Mutating a minibinder against an alphaproteobacterial L,D-transpeptidase

A tryptophan on one of the target's strands was the landmark of this site, with several side chains of the starting 64-residue minibinder gathered around it. The target was an L,D-transpeptidase from Alphaproteobacteria. All structures here were models, and every effect on binding was computed from the modelled interface, not measured.

Target sequence: MPRRMIVIAAVAAWLGGLASAQADVVVTVDKSAQRLSVAVDGFTRYRWPVSTARRGYRTPNGSYRPQWLARKWFSTIYDGSPMPYSIFFNGGYAIHGSYEISRLGRPASHGCIRLHPANAAVLFALVQANMQDTQIIVTGDRPPAPARVRGEAKQSRGEGRRPRGFQDIF

Starting binder: MREFRRFLRRLLRRGHLADFEQALRDGDVFFPFSPGNGRPTPAQRREIRAAFREVEREAAAADQ

The predicted pose of the binder on its target:
């Protein structure tokens, strides 16, 4: 007797595979490398420098979904610094544009993930078009600080390791 | 909507709720639970405003 019933089960498994292959935008933030990668349908399309949390702050590891998007936003906690193209993914944590271009590629934020504004605009448009099909992965560990400009100190701790200088603003 | 209300309470604790309400009125805010490009529908905007009022009442009562 032929084994015709096995063929039907294989077809069902094939359909399940198609559902899991839905058009996904996968944003991977590698804190160790200070890089953000964007994969679309399994193919890496972008790799950009980012800035994640500096020492004393956290950009928490995990797998997230976009919670909400803001085309314009301001950090009222940190002196109203602009956060263009904000993608909020975990409470107050967001991926957003930053006009402090020279700091990209190393840890400098209070927790958010900072991108060049042009790159943030590209990511925002892509995520907005795929909000229910976007995954955001934050991974790695903050790298050790390289030689640091002594003039960049936090206001609340300016006497300790950074006795004077500019507070990092975002 | 339970996670969204928790999010609104977080915004309030951080002093961002009024800024969020203004951004919503300006059409600058988008959500995964909204259709199309994530712009909230009129019904969703009413529900979000009701959640704002609830969160604000909770905060005002705690201030008493």
């Amino acid at each position: 007797m032929p084994r015709r019933m096995i063929v039907i089960a294989a077809v069902a498994a094939w359909l399940g595979g198609l559902a899991s292959a839905q058009a996904d935008v996968v944003v991977t933030v590698d804190k160790s490398a200070q890089r953000l990668s964007v994969a679309v349908d399994g193919f890496t399309r972008y790799r950009w420098p980012v800035s994640t949390a500096r020492r004393g702050y956290r950009t928490p590891n995990g797998s997230y979904r976009p919670q909400w998007l803001a085309r314009k936003w301001f950090s009222t906690i940190y002196d109203g610094s602009p956060m263009p193209y904000s993608i909020f993914f975990n409470g107050g944590y967001a991926i957003h544009g930053s006009y402090e271009i020279s700091r990209l590629g190393r840890p400098a934020s209070h927790g958010c993930i900072r991108l060049h504004p042009a790159n943030a605009a590209v990511l925002f448009a892509l995520v907005q078009a795929n909000m229910q099909d976007t995954q955001i992965i934050v991974t790695g560990d903050r790298p050790p600080a390289p030689a640091r400009v002594r003039g960049e100190a936090k206001q609340s701790r300016g006497e300790g390791r950074r006795p004077r200088g500019f507070q990092d603003i975002f | 909507m339970r996670e969204f209300r928790r999010f609104l309470r977080r915004l309030l604790r951080r002093g961002h709720l009024a800024d969020f309400e203004q951004a919503l009125r300006d059409g600058d805010v988008f959500f995964p639970f909204s259709p199309g490009n994530g712009r909230p529908t009129p019904a969703q905007r009413r529900e979000i405003r009701a959640a704002f009022r609830e969160v604000e009442r909770e905060a005002a009562a705690a201030d008493q």

That tryptophan, target Trp68, met Phe7 from the binder's first helix, Phe20 from its second, and Val29 and Phe31 from its short strand. Each variant was compared with the parent sequence, meaning the best design up to that point.

1. Arg14→Leu left predicted binding about the same. In the binder's first helix, arginine had rested against target Ile77, whereas leucine met target Ile169, and binder His16 also lost Ile77. One nonpolar contact seemed to have replaced another, and the parent sequence stayed.

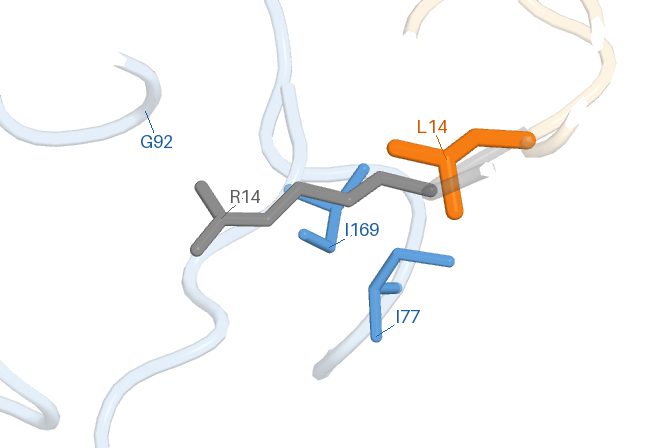
Arg14→Leu near target Ile77, Gly92 and Ile169, with the old side chain gray, the new one orange and target residues blue. Only one of the repeated predictions is pictured each time, with dashes for its possible hydrogen bonds; the text follows the consensus of the predictions, so the two can differ.

2. Phe20→Tyr, Ala23→Arg and Phe31→Gln were strongly disfavored by the calculation, which could not place the binder reliably. Both phenylalanines had touched target Trp68, and Phe20 also reached target Trp73, which Ala23 grazed. Polar groups may have suited this aromatic patch poorly, though no single mutation could be blamed.

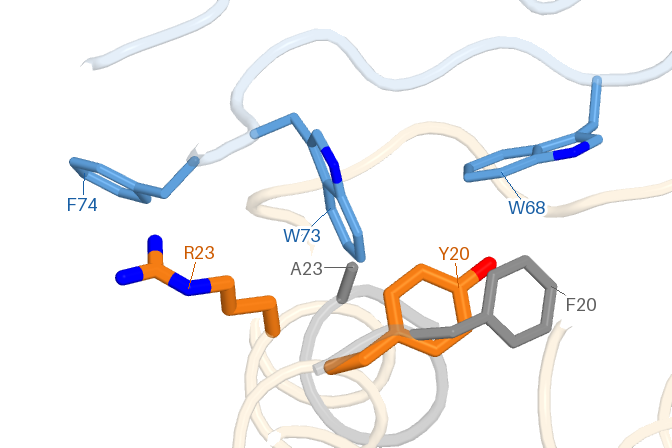
Phe20→Tyr and Ala23→Arg with target Trp68, Trp73 and Phe74.

3. Gly38→Leu ranked lower, and the binding mode became uncertain. This loop glycine had only brushed target Met131, so contacts explained little. The loop may have needed glycine's small size or backbone freedom.

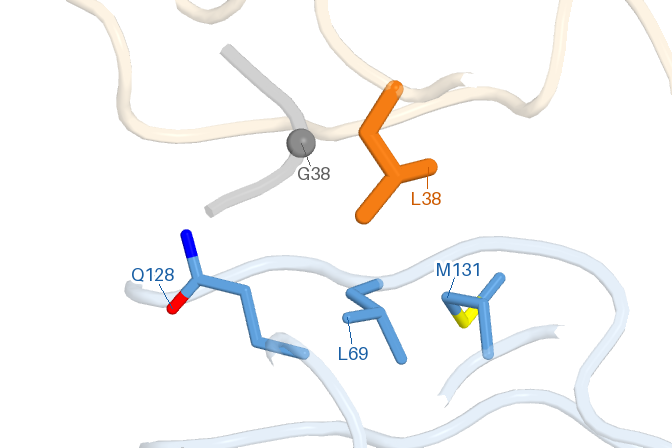
Gly38→Leu with target Leu69, Gln128 and Met131.

4. With Phe7→Tyr, Phe30→Met and Phe31→Tyr, predicted binding was much weaker, and no dependable complex emerged. Phe7 and Phe31 had contacted target Trp68. Phe30 had lain against target Leu69, Arg71, Phe124 and Gln128, with a backbone hydrogen bond to Leu69. The added hydroxyls or the loss of a flat ring could each have been costly.

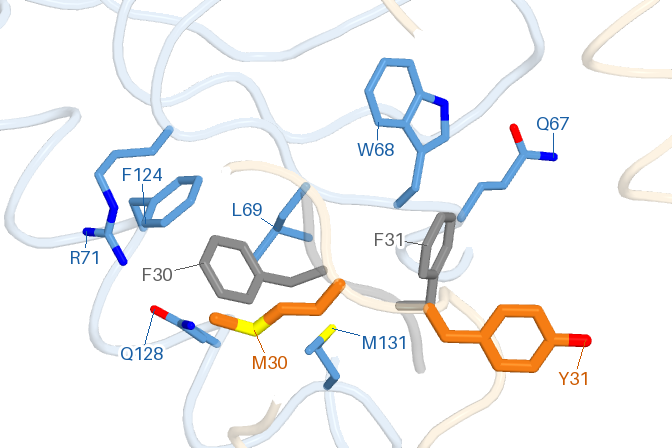
Phe30→Met and Phe31→Tyr, overlaid on the earlier design's pose, with target Gln67, Trp68, Leu69, Arg71, Phe124, Gln128 and Met131.

5. His16→Gln, Phe30→Glu and Asp63→Ala ranked far lower, leaving the binder's position unresolved. His16 had touched target Trp73, Thr76 and Ile77 and hydrogen-bonded to Thr76, while Asp63 had no consistent partner. A carboxylate beside target Leu69 and Phe124 was a plausible culprit, but Glu30 was never tested alone.

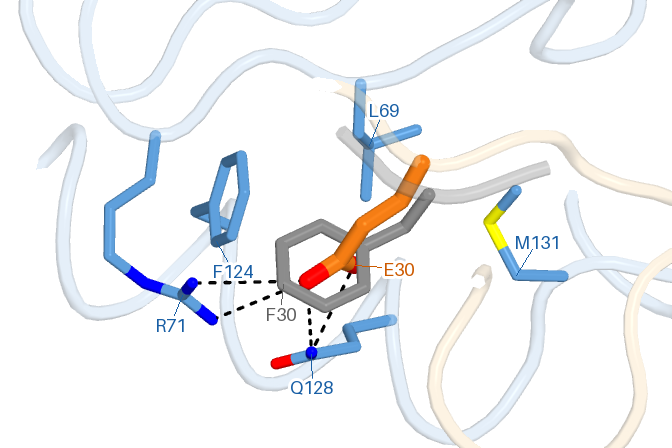
Phe30→Glu with target Leu69, Arg71, Phe124, Gln128 and Met131.

6. The calculation disfavored Arg10→Ile, Ala23→Val and Val29→Phe, and gave no trustworthy placement. Arg10 had skimmed target Gly91 and Gly92, Ala23 had grazed target Trp73, and Val29 had sat against target Trp68. Larger side chains at 23 and 29 might have crowded the tryptophans.

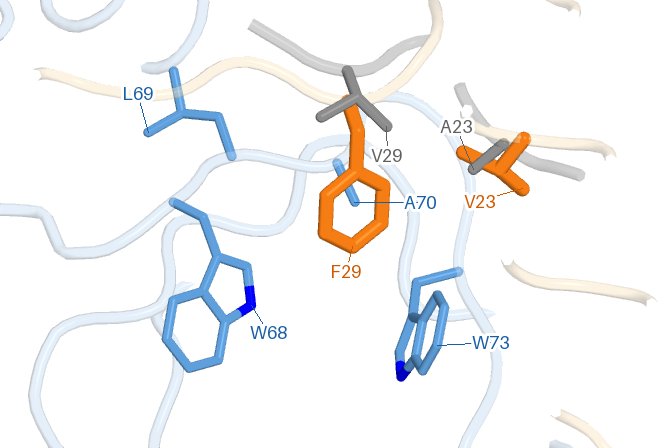
Val29→Phe and Ala23→Val with target Trp68, Leu69, Ala70 and Trp73.

7. Phe7→Ile, Asp19→Pro and Asn37→Arg made predicted binding stronger, and this variant became the parent sequence. Ile7 kept the contact with target Trp68, while Pro19, in the second helix, touched target Trp73 more lightly than aspartate had. In the loop, Arg37 retained the backbone hydrogen bond and contact with target Gln128 and extended to Ala129. That longer reach, or removing a charge beside Trp73, may have helped, but the effects were not separated.

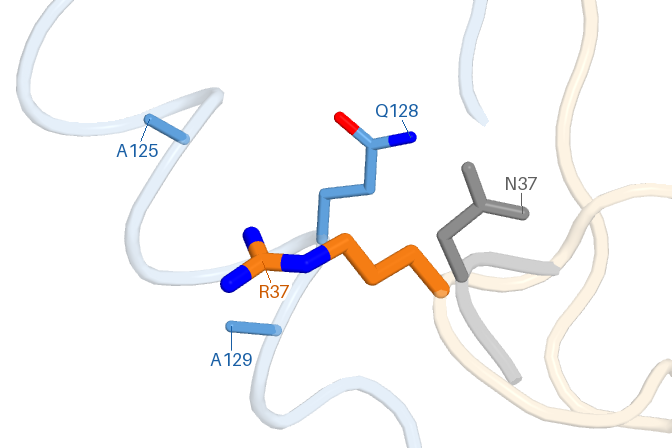
Asn37→Arg with target Ala125, Gln128 and Ala129.

8. Ile7→Leu, Gly27→Arg and Arg37→Met ranked far below the parent sequence, without a credible docked structure. Ile7 had contacted target Trp68, and Arg37 had covered target Gln128 and Ala129. Gly27 had lain at the edge of target Arg71, so an arginine there could have introduced repulsion or strained the binder's loop.

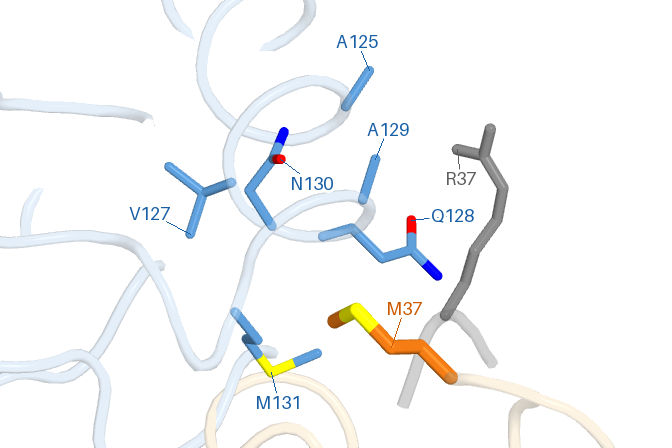
Arg37→Met, overlaid on the earlier design's pose, with target Ala125, Val127, Gln128, Ala129, Asn130 and Met131.

9. Arg14→Leu, His16→Ala and Pro32→Arg were favored by the calculation, and all were carried forward. Leu14 kept target Ile77 but not Phe170, and Ala16 stayed against target Trp73 and Thr76 without histidine's hydrogen bond. Binder Leu11 gained target Trp73, while binder Val29 lost target Ala70.

Just beyond the binder's strand, Arg32 gave up target Met131, added Arg65 and Pro66, and formed a backbone-to-backbone hydrogen bond with Gln67. Proline lacks the amide hydrogen to donate such a bond, so extended strand pairing may have outweighed the like charge of Arg65.

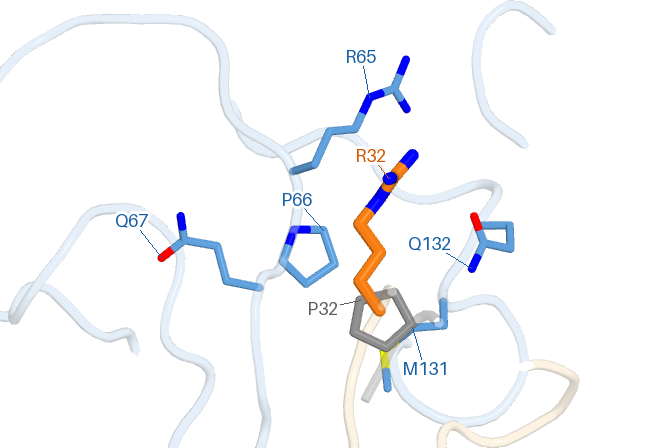
Pro32→Arg with target Arg65, Pro66, Gln67, Met131 and Gln132.

10. Asp28→Glu made predicted binding much weaker, and the model no longer settled on an arrangement. From the loop before the binder's strand, Asp28 had held target Arg71 through both a salt bridge and a backbone hydrogen bond. Glutamate kept the charge, so its extra methylene presumably upset the geometry of this pairing or of the loop.

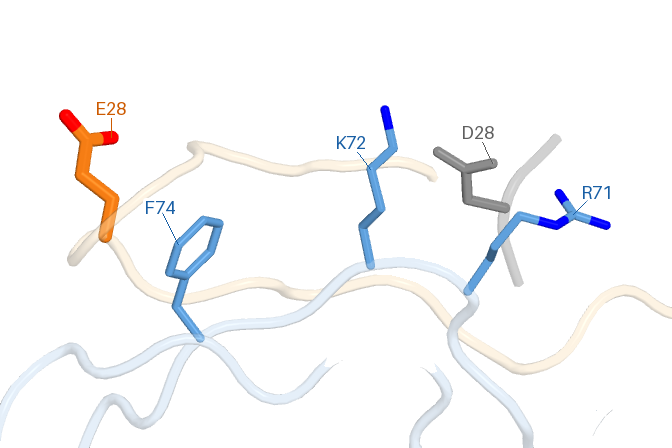
Asp28→Glu, overlaid on the earlier design's pose, with target Arg71, Lys72 and Phe74.

11. Ala16→Leu, Phe20→Val and Gly27→Trp were heavily disfavored, with no reliable complex to inspect. Ala16 had sat against target Trp73 and Thr76, Phe20 had spanned target Trp68 and Trp73, and Gly27 had brushed target Arg71. Valine was probably too short to bridge the tryptophans, although added bulk at the other positions could also have mattered.

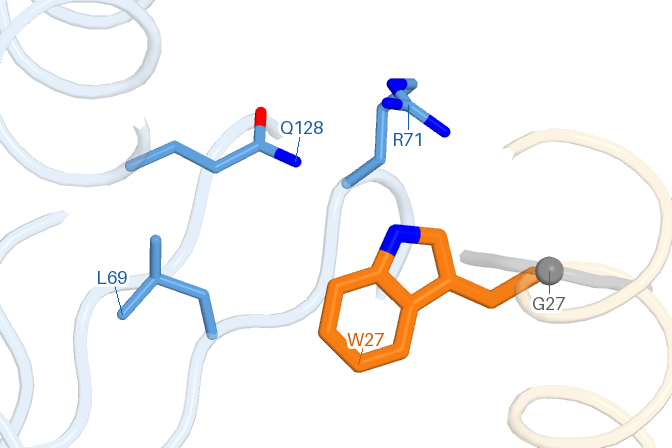
Gly27→Trp, overlaid on the earlier design's pose, with target Leu69, Arg71 and Gln128.

12. Ile7→Leu ranked higher and entered the parent sequence. Both side chains contacted target Trp68, and binder Leu11 lost target Trp73, so the contacts did not explain the gain. Leucine may have fitted the ring or the first helix better. This also pointed to the other mutations as the trouble in variant 8.

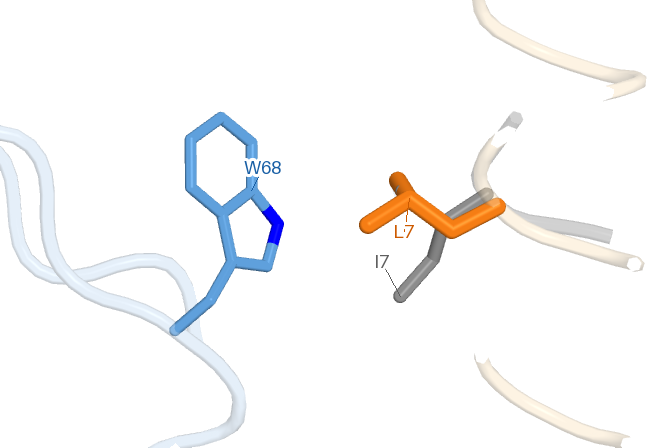
Ile7→Leu with target Trp68.

13. For Arg10→Gln, Leu11→Gln and Phe30→Tyr, predicted binding was far weaker. Arg10 and Leu11 had both contacted target Phe170, but Gln10 met target Gly91 instead, and Gln11 only skimmed target Trp68 and Trp73. Tyr30 kept the backbone bond to target Leu69 and most neighbors, and hydrogen-bonded to target Arg71. That new bond apparently could not offset the losses.

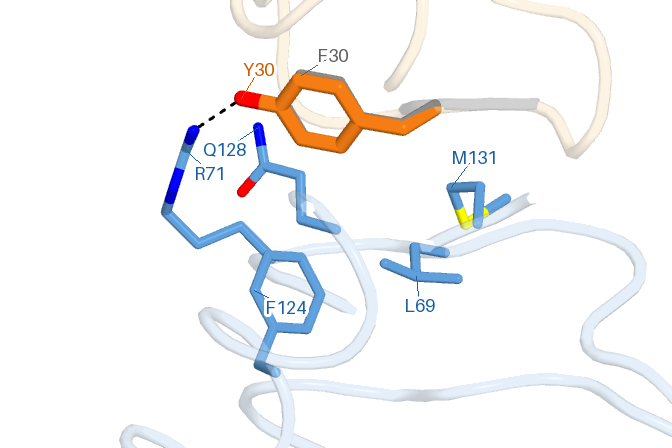
Phe30→Tyr with target Leu69, Arg71, Phe124, Gln128 and Met131.

14. Arg10→Gln, Phe30→Tyr and Arg32→Pro ranked lower than the parent sequence. Gln10 lost target Phe170, Tyr30 and binder Asp28 no longer rested on target Arg71, and Pro32 lacked the backbone bond to target Gln67. Binder Leu14, Pro19 and Ala23 gained target Phe166, Thr76 and Trp73, respectively, seemingly without compensating. The drop was milder than in variant 13, casting suspicion on that variant's Gln11.

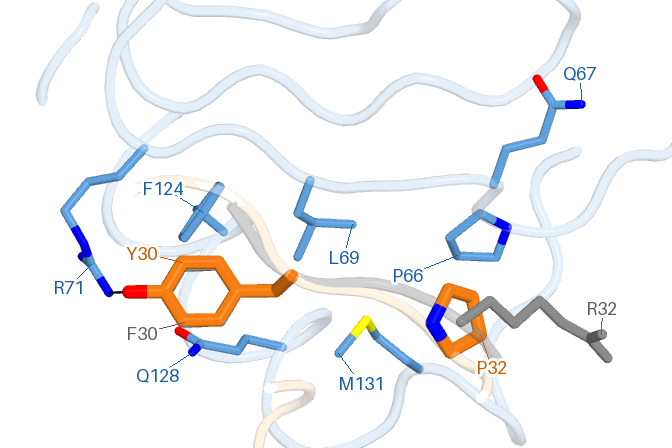
Arg32→Pro and Phe30→Tyr with target Pro66, Gln67, Leu69, Arg71, Phe124, Gln128 and Met131.

15. Arg32→Pro alone weakened predicted binding. Proline regained target Met131 and kept a backbone bond to Gln132, but lost Arg65, Pro66 and the backbone bond to Gln67. Elsewhere, binder Ala23 and Asp28 gained target Trp73 and Lys72, while binder Arg37 lost target Ala129. This reversal supported a contribution from Arg32 in variant 9, perhaps through its backbone as much as its side chain.

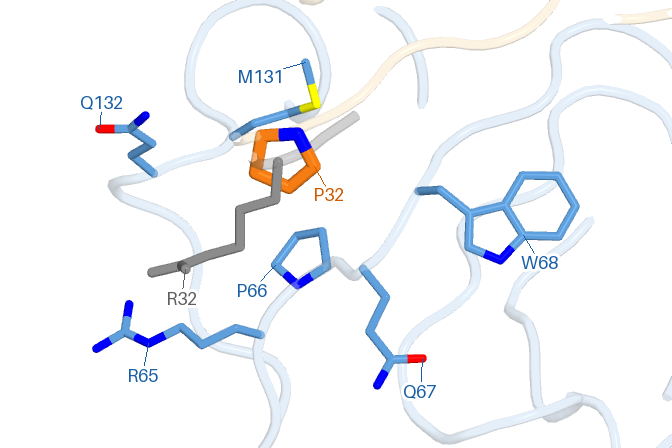
Arg32→Pro with target Arg65, Pro66, Gln67, Trp68, Met131 and Gln132.

16. Leu11→Gln alone was sharply disfavored by the calculation, and the binder's placement became unreliable. Leu11 had rested on target Phe170, and a polar amide probably could not replace its hydrocarbon surface against that ring. This mutation could have accounted for much of the drop in variant 13.

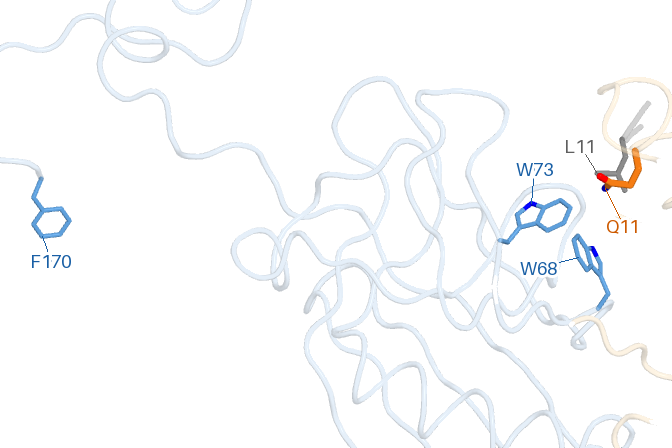
Leu11→Gln with target Trp68, Trp73 and Phe170.

The best design was variant 12, which ranked far higher than the start and had a confidently predicted interface. It carried Phe7→Leu, Arg14→Leu, His16→Ala, Asp19→Pro, Pro32→Arg and Asn37→Arg.

Final binder: MREFRRLLRRLLRLGALAPFEQALRDGDVFFRFSPGRGRPTPAQRREIRAAFREVEREAAAADQ

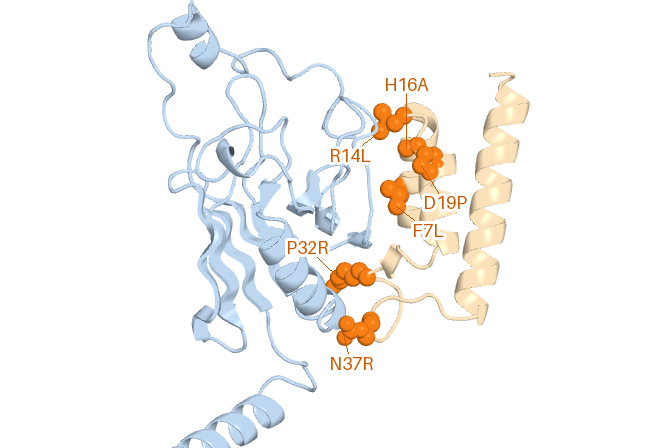
The whole final complex, with the target pale blue, the binder pale orange and side chains that differ from the start as orange spheres.

The predictions favored a hydrophobic binder face against the target's aromatic residues: Leu7 and Phe31 on Trp68, Phe20 across Trp68 and Trp73, and Leu11 on Phe170. Single mutations supported leucine over isoleucine at 7 and over glutamine at 11. The case for the phenylalanines, including Phe30 beside target Leu69 and Phe124, rested on contacts and combined mutations.

They also favored backbone pairing of binder Asp28, Phe30 and Arg32 with target Arg71, Leu69 and Gln67, respectively, with the short aspartate supplying a salt bridge. Binder Arg37 against target Gln128 and Ala129 was part of a favored set, though never tested alone. The binder substitutions to avoid, by these predictions, were glutamine at 11, glutamate at 28, proline at 32 and leucine at 38, and, less certainly, bulky replacements for Gly27 or polar ones for the interface phenylalanines.